# Minibinder edits against the thiol:disulfide interchange protein TlpA

Target, TlpA from Pseudomonadota (possibly a single domain): MAFAKTPGEVAVGAVLPDATMTGLTVPYRKLSDFRGKPLIINVWASWCGPCRAEMGSLERLSRLKGASQFTLIGISTDDHPEAALVFVQRTGTSFGHFIDQRLVLENMLGADRLPLTVLVDAQGRVVDKIVGAREWDSPESLKLIGKAFRIRL

Starting binder, 76 residues: QLRLSERDRRLYELIKRQFAELERRHPDNPNVRHAIKRFEYRVEHAEDAAEYIEGMARILRFAMEAVGEEIPRELR

This is the structural model for those sequences.
Amino acid sequence: MAFAKTPGEVAVGAVLPDATMTGLTVPYRKLSDFRGKPLIINVWASWCGPCRAEMGSLERLSRLKGASQFTLIGISTDDHPEAALVFVQRTGTSFGHFIDQRLVLENMLGADRLPLTVLVDAQGRVVDKIVGAREWDSPESLKLIGKAFRIRL
Amino acid sequence: QLRLSERDRRLYELIKRQFAELERRHPDNPNVRHAIKRFEYRVEHAEDAAEYIEGMARILRFAMEAVGEEIPRELR
Repeated sequence: MAFAKTPGEVAVGAVLPDATMTGLTVPYRKLSDFRGKPLIINVWASWCGPCRAEMGSLERLSRLKGASQFTLIGISTDDHPEAALVFVQRTGTSFGHFIDQRLVLENMLGADRLPLTVLVDAQGRVVDKIVGAREWDSPESLKLIGKAFRIRL
Repeated sequence: QLRLSERDRRLYELIKRQFAELERRHPDNPNVRHAIKRFEYRVEHAEDAAEYIEGMARILRFAMEAVGEEIPRELR
């Protein structure tokens, strides 16, 4: 039996409960709004060096022709929206970002270390969780995502 | 409402003191500030005594690692 990393962590294989997400670069949304399509959630903070290091690769992933088969979002865990906005501007990412100032989403997703990337299927089920920075547009990452979502990239 | 053993209560107080001292040494460090928010969240929401203490110790370890400090042996 897996030990929860955070209070209320949703395990791999379980369905994410609905939750509201305060917008940072986009209007607020509910997690349930993303059902019907695979979802990649990247949990980050403006003070997190490894988060900064991987953002370019996430942007490149989001621009691939096959990326229309999933949605990619970021969730900042910053206290201050201003710092989070500067981070988005400086990393040049174009996908939507939300902010989790109260750490509700961080704890639900099990993000006790940043960055955390969570792969969620079209039914809202957590398929995988990847801790740490990654080259998200590498052949290895595309294979991982393709297998997780059962899609071709 | 967690009911902690005497040992777990002593570990909790040690962890709490360590966070307070870490904040004093690094008053404007965002890693430390975030770790304190995580600690406070866990105090408020944890439902399992083992996860409560182990999780808090883990948060402290990550915060100390981020600022180049070593965690006390009792909490490793």

The site consisted mostly of target loops, together with the helical residues Glu106 and Asn107. Along the binder's second helix, Pro30, Asn31 and His34 rested against target Trp47, while Lys37 and Arg38 formed salt bridges with target Asp79 and Glu106, respectively. Binder Tyr41 and Arg42 lay against target Pro7. From the binder's third helix, Arg58, Phe62 and Glu65 met the target loop bearing Asp112 and Arg113.

All structures and binding effects here are model predictions, and experiments might show something different. Each candidate was made from, and compared with, the best design up to that point, called the template.

## p.Pro30Phe and p.Glu65Trp

The candidate with p.Pro30Phe and p.Glu65Trp came out far behind in the prediction and was dropped. Binder Pro30 had rested against target Trp47, and binder Glu65 had paired with target Arg113. The model could not place the edited binder reliably. Added aromatic bulk or the loss of the acidic group might have been responsible, but the two edits could not be separated.

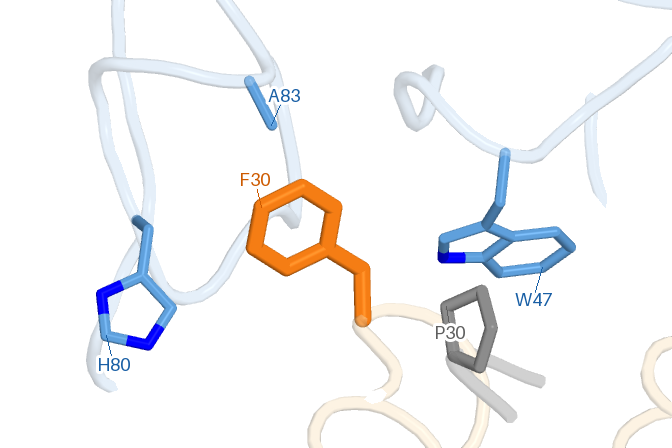
The p.Pro30Phe edit near target Trp47, His80 and Ala83, with the old side chain gray, the new one orange and target residues blue. Throughout, dashed lines are the polar contacts of just the one model drawn; the discussion ignores those that don't recur across predictions.

## p.Glu51Pro and p.Phe62Met

With p.Glu51Pro and p.Phe62Met, the modelled interface deteriorated sharply, and the template stayed. In the binder's third helix, Glu51 had only grazed target Ala4, Thr6 and Pro7, while Phe62 had leaned on target Asp112 and Arg113. No dependable bound arrangement emerged. Proline lacks a backbone hydrogen-bond donor and may have disturbed the helix, though the flexible methionine could also have contributed.

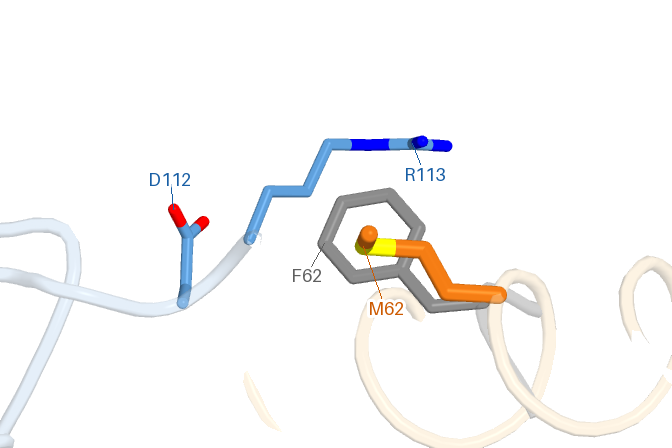
The p.Phe62Met edit beside target Asp112 and Arg113, with the candidate overlaid on the template's pose.

## p.Phe62Ile

On its own, p.Phe62Ile was predicted to strengthen binding, and this candidate became the template. Isoleucine lay against target Asp112 and Arg113, as phenylalanine had. Elsewhere, binder Tyr41 gained contact with target Leu103, while binder Arg58 lost its hydrogen bond to the target Lys5 backbone and came near the like-charged Arg113. The smaller, branched hydrophobe may have let the helices settle more snugly, outweighing those apparent costs.

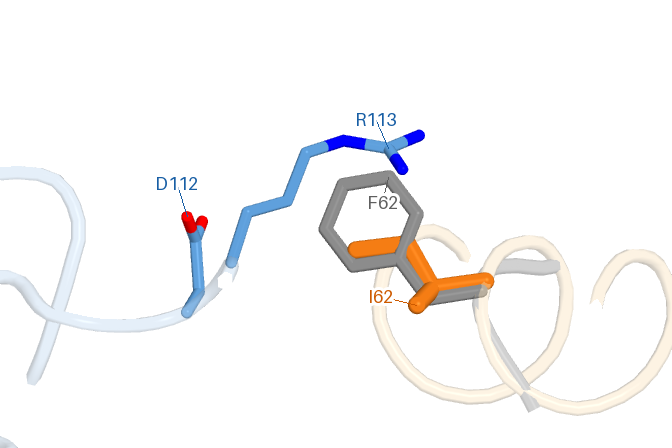
The p.Phe62Ile edit beside target Asp112 and Arg113.

## p.His45Arg and p.Ile71Val

Combining p.His45Arg with p.Ile71Val made the binder much less likely to bind, by the model, and neither edit was kept. His45, in the binder's second helix, had just brushed target Pro7, and the binder's loop residue Ile71 had no lasting contact with the target. The candidate's placement was uncertain, and such sparse earlier contacts did not explain why.

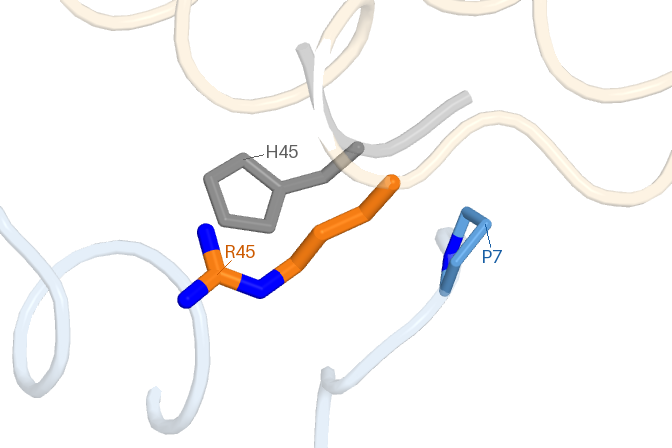
The p.His45Arg edit near target Pro7.

## p.Arg73Glu

The charge reversal p.Arg73Glu fell far behind in the prediction and was discarded. Neither side chain at this binder loop position held any steady contact with the target. The candidate even gained a salt bridge from binder Arg42 to target Asp112, and contact between binder Glu51 and target Ala4. The contacts therefore did not account for the result; an effect on the binder's fold or overall charge was possible.

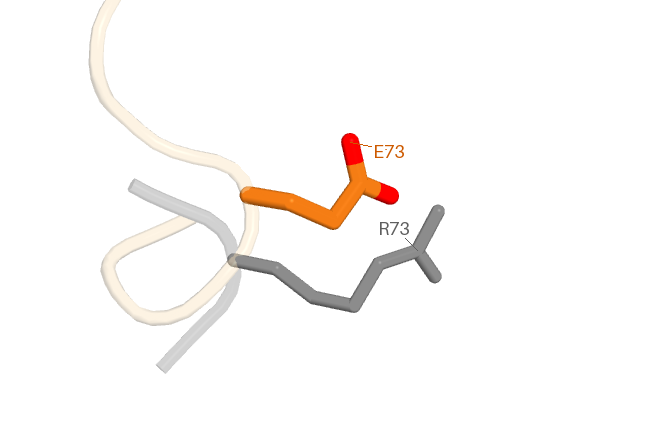
The p.Arg73Glu edit, with no target residue near enough to be drawn.

## p.Arg38Ile and p.Arg42Asn

Together, p.Arg38Ile and p.Arg42Asn were predicted to weaken binding greatly, so the template stood. Binder Arg38 had paired with target Glu106 and hydrogen-bonded to the backbone of target Ala111 and Asp112. Binder Arg42 had bonded to the target Lys5 backbone and lain along Thr6 and Pro7. The model found no convincing position for the candidate. Isoleucine could supply none of Arg38's polar bonds, a plausible cause, although the shorter asparagine may have shared the blame.

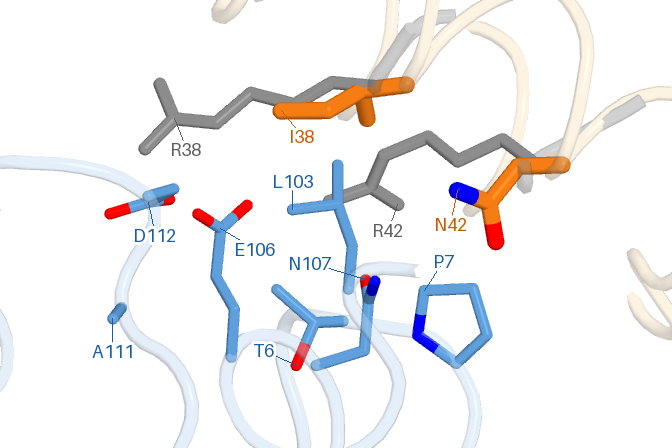
The p.Arg38Ile and p.Arg42Asn edits, overlaid on the template's pose, near target residues including Pro7, Glu106, Ala111 and Asp112.

## p.His45Arg

When p.His45Arg was made alone, the modelled interface deteriorated severely, and the edit was rejected. The histidine's light touch on target Pro7 gave way to a complex the model could not settle. This edit was thus enough to produce a large setback without p.Ile71Val. A long, positively charged side chain may have fitted poorly at this edge of the site, though no specific clash was established.

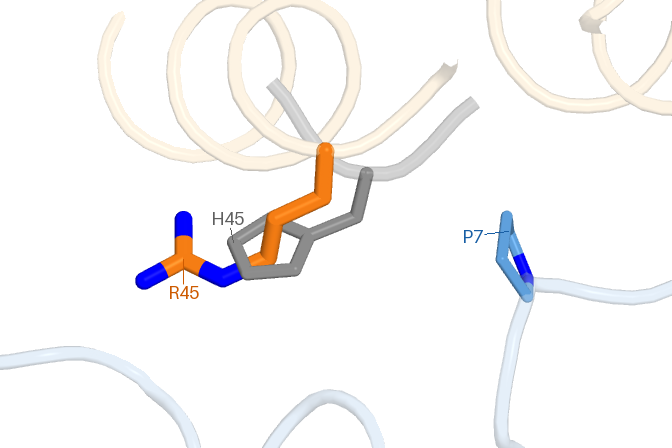
The lone p.His45Arg edit beside target Pro7.

## p.Phe19Leu and p.Ile62Arg

By the model, the candidate carrying p.Phe19Leu and p.Ile62Arg was far less likely to bind, and it went no further. Phe19, in the binder's first helix, had made no regular target contact, whereas binder Ile62 had sat against target Asp112 and Arg113. No trustworthy pose resulted. Arginine might in principle pair with Asp112, but it would also bring positive charge next to Arg113. Altered packing within the binder at position 19 was another possibility.

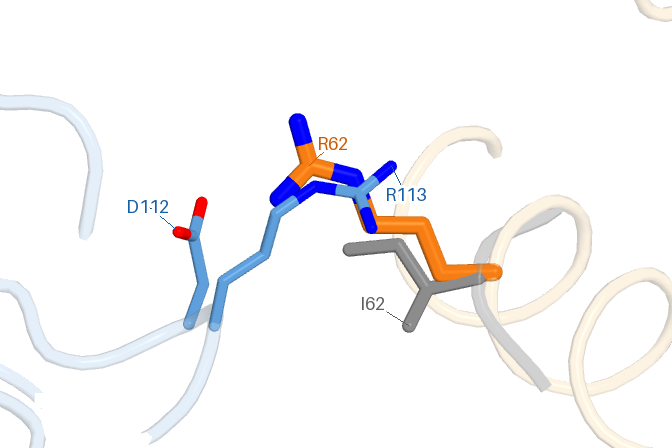
The p.Ile62Arg edit beside target Asp112 and Arg113, with the candidate overlaid on the template's pose.

## p.Ile36Leu and p.Ile62Arg

Pairing p.Ile36Leu with p.Ile62Arg left the candidate far behind in the prediction, and the template was retained. Ile36, in the binder's second helix, had not engaged the target consistently, and leucine was a conservative replacement. Again the binder could not be placed with confidence. Two similar results with different partner edits suggested that arginine was a poor substitute for isoleucine beside target Arg113, although it was never tested alone.

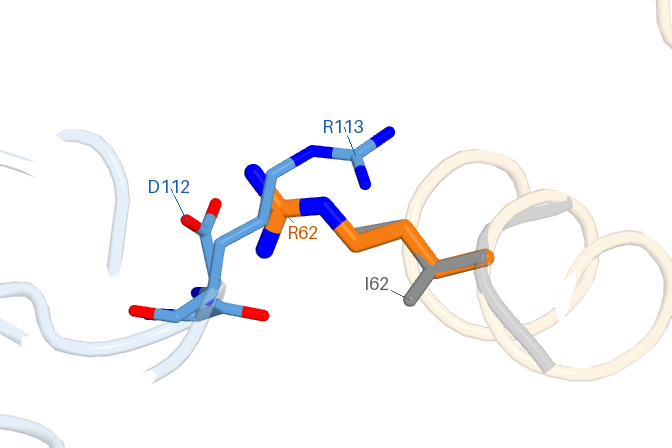
The p.Ile62Arg edit from this pairing, superimposed on the template's pose near target Asp112 and Arg113.

## p.Lys37Ile and p.Tyr52Gly

A large weakening of binding was predicted for p.Lys37Ile with p.Tyr52Gly, and both were set aside. Binder Lys37 had formed a salt bridge with target Asp79, bonded to the Gln101 backbone and lain against Leu103. Binder Tyr52 had touched target Pro7. The candidate had no well-defined pose. Isoleucine removed the charged amine, while glycine removed an aromatic ring and tends to loosen helices, so either could have mattered.

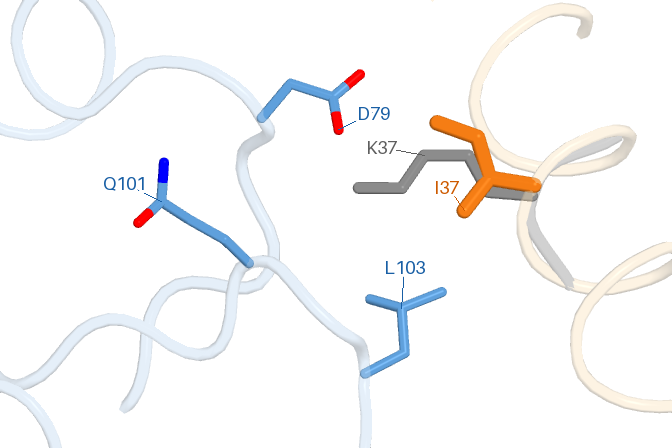
The p.Lys37Ile edit near target Asp79, Gln101 and Leu103, with the candidate overlaid on the template's pose.

## p.Arg38Gln

The single edit p.Arg38Gln came out behind in the prediction and was not adopted. Glutamine made a hydrogen bond to target Glu106, but the salt bridge disappeared, as did the bonds to the target Ala111 and Asp112 backbone and the packing against Asp112. Polarity alone appeared insufficient here. Arginine's length and charged, branched tip probably let it link the target's helix to the neighbouring loop.

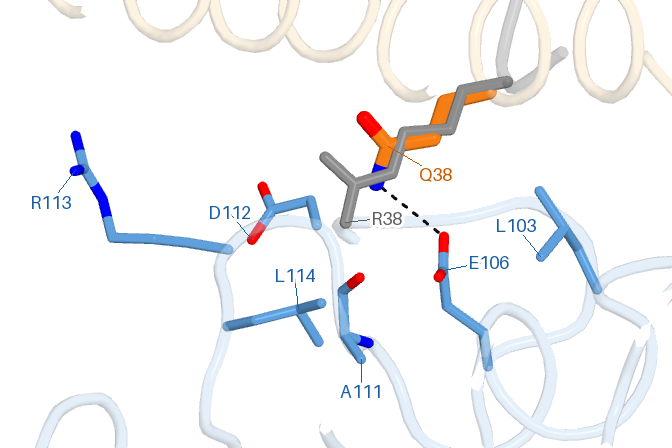
The p.Arg38Gln edit among target residues including Glu106, Ala111 and Asp112.

## p.Glu65Leu

With p.Glu65Leu, the modelled interface deteriorated, leaving the template unchanged. Binder Glu65 had formed a salt bridge with target Arg113, whereas leucine found no stable partner. Binder His34 also lost contact with target Leu103. The position seemed to benefit from a negative charge, which also fitted the earlier result with tryptophan there.

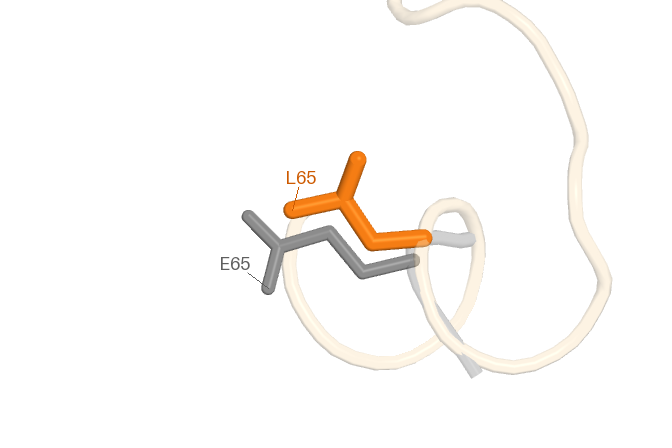
The p.Glu65Leu edit, with the template overlaid on the candidate's pose and no target residue near enough to be drawn.

## p.Arg42Phe and p.Ala46Ile

The pair p.Arg42Phe and p.Ala46Ile came out ahead in the prediction, and both entered the template. Binder Phe42 kept the contact with target Pro7 but gave up arginine's contact with Thr6 and its bond to the Lys5 backbone. Binder position 46, in a loop, had no steady target contact before or after, while binder Glu51 newly met target Phe3. Aromatic rings often stack well against proline, which may have helped, but neither edit was isolated.

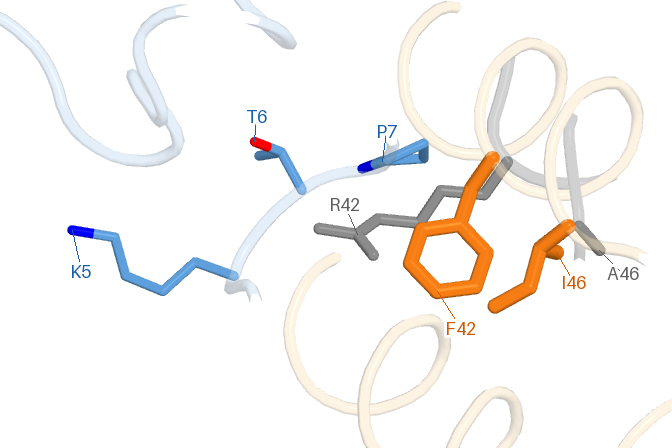
The p.Arg42Phe and p.Ala46Ile edits near target Lys5, Thr6 and Pro7.

## p.His45Arg and p.Ile59Val

On the updated template, p.His45Arg with p.Ile59Val was predicted to weaken binding substantially, and neither was carried forward. Binder His45 had by then come to rest against target Pro7, while Ile59, in the binder's third helix, made no persistent target contact. The candidate's position was unresolved. Given its earlier effect alone, arginine was the likelier cause.

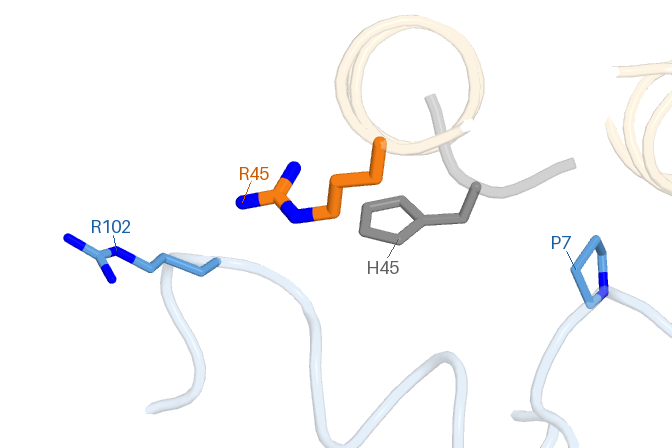
The p.His45Arg edit near target Pro7 and Arg102.

## p.Asn31His

After p.Asn31His, the binder was much less likely to bind, by the model, so asparagine stayed. Histidine still touched target Trp47, but other contacts along the binder's second helix were lost: His34 with target Thr77, Tyr41 with target Leu103, and Arg38's hydrogen bond to the target Ala111 backbone. The bulkier ring may have nudged the helix out of its seat.

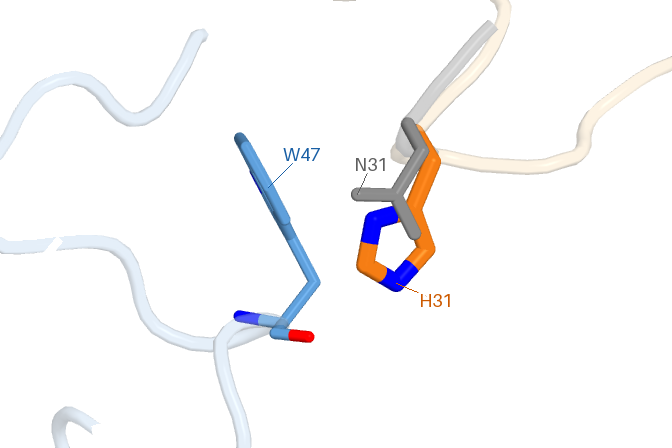
The p.Asn31His edit against target Trp47.

## p.Asn29Asp and p.Met56Leu

With p.Asn29Asp and p.Met56Leu, the modelled interface improved, and the candidate became the template. Neither binder position held a steady target contact before or after, so contacts did not explain the gain. Aspartate in the loop just ahead of the second helix might have stabilized that helix's start, or leucine might have firmed up the third helix. Their contributions could not be told apart.

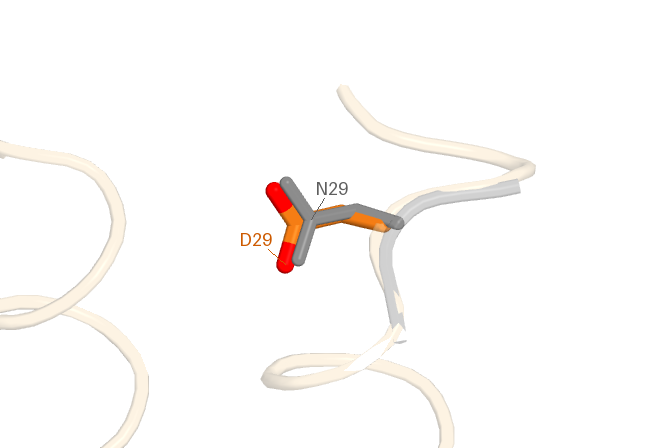
The p.Asn29Asp edit, with no target residue within drawing distance.

## The resulting design and what TlpA favored

The best design overall carried p.Asn29Asp, p.Arg42Phe, p.Ala46Ile, p.Met56Leu and p.Phe62Ile. It came out far ahead of the starting binder in the prediction, with a confidently modelled interface.

Final binder: QLRLSERDRRLYELIKRQFAELERRHPDDPNVRHAIKRFEYFVEHIEDAAEYIEGLARILRIAMEAVGEEIPRELR

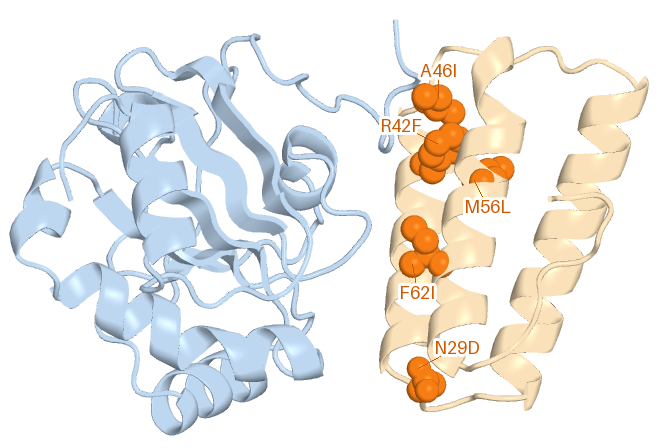
The whole final complex, with the target pale blue, the binder pale orange and side chains that differ from the start shown as orange spheres.

The predictions favored a binder whose second helix carried most of the interface, with charges matched to the target. Single edits supported a long, positive arginine at binder position 38, spanning target Glu106 and the Ala111–Asp112 backbone, and an acidic residue at 65, facing target Arg113. Binder Lys37 against target Asp79, Arg58 against Asp112, and His34 bonded to Glu106 completed the polar network, although their separate importance was not tested.

For packing, the predictions favored compact Pro30 and Asn31 against target Trp47, and isoleucine over phenylalanine at binder position 62, beside target Asp112 and Arg113. Binder Tyr41 covered target Pro7, Leu103, Val104 and Asn107. A second aromatic residue against Pro7, binder Phe42, was favored in combination with Ile46.

The predictions argued against histidine at binder position 31, arginine at 45 and probably at 62, and removing the charge at 38 or 65. Positions without target contact also called for care: Asp29 with Leu56 improved predicted binding, whereas glutamate in place of binder Arg73 weakened it greatly.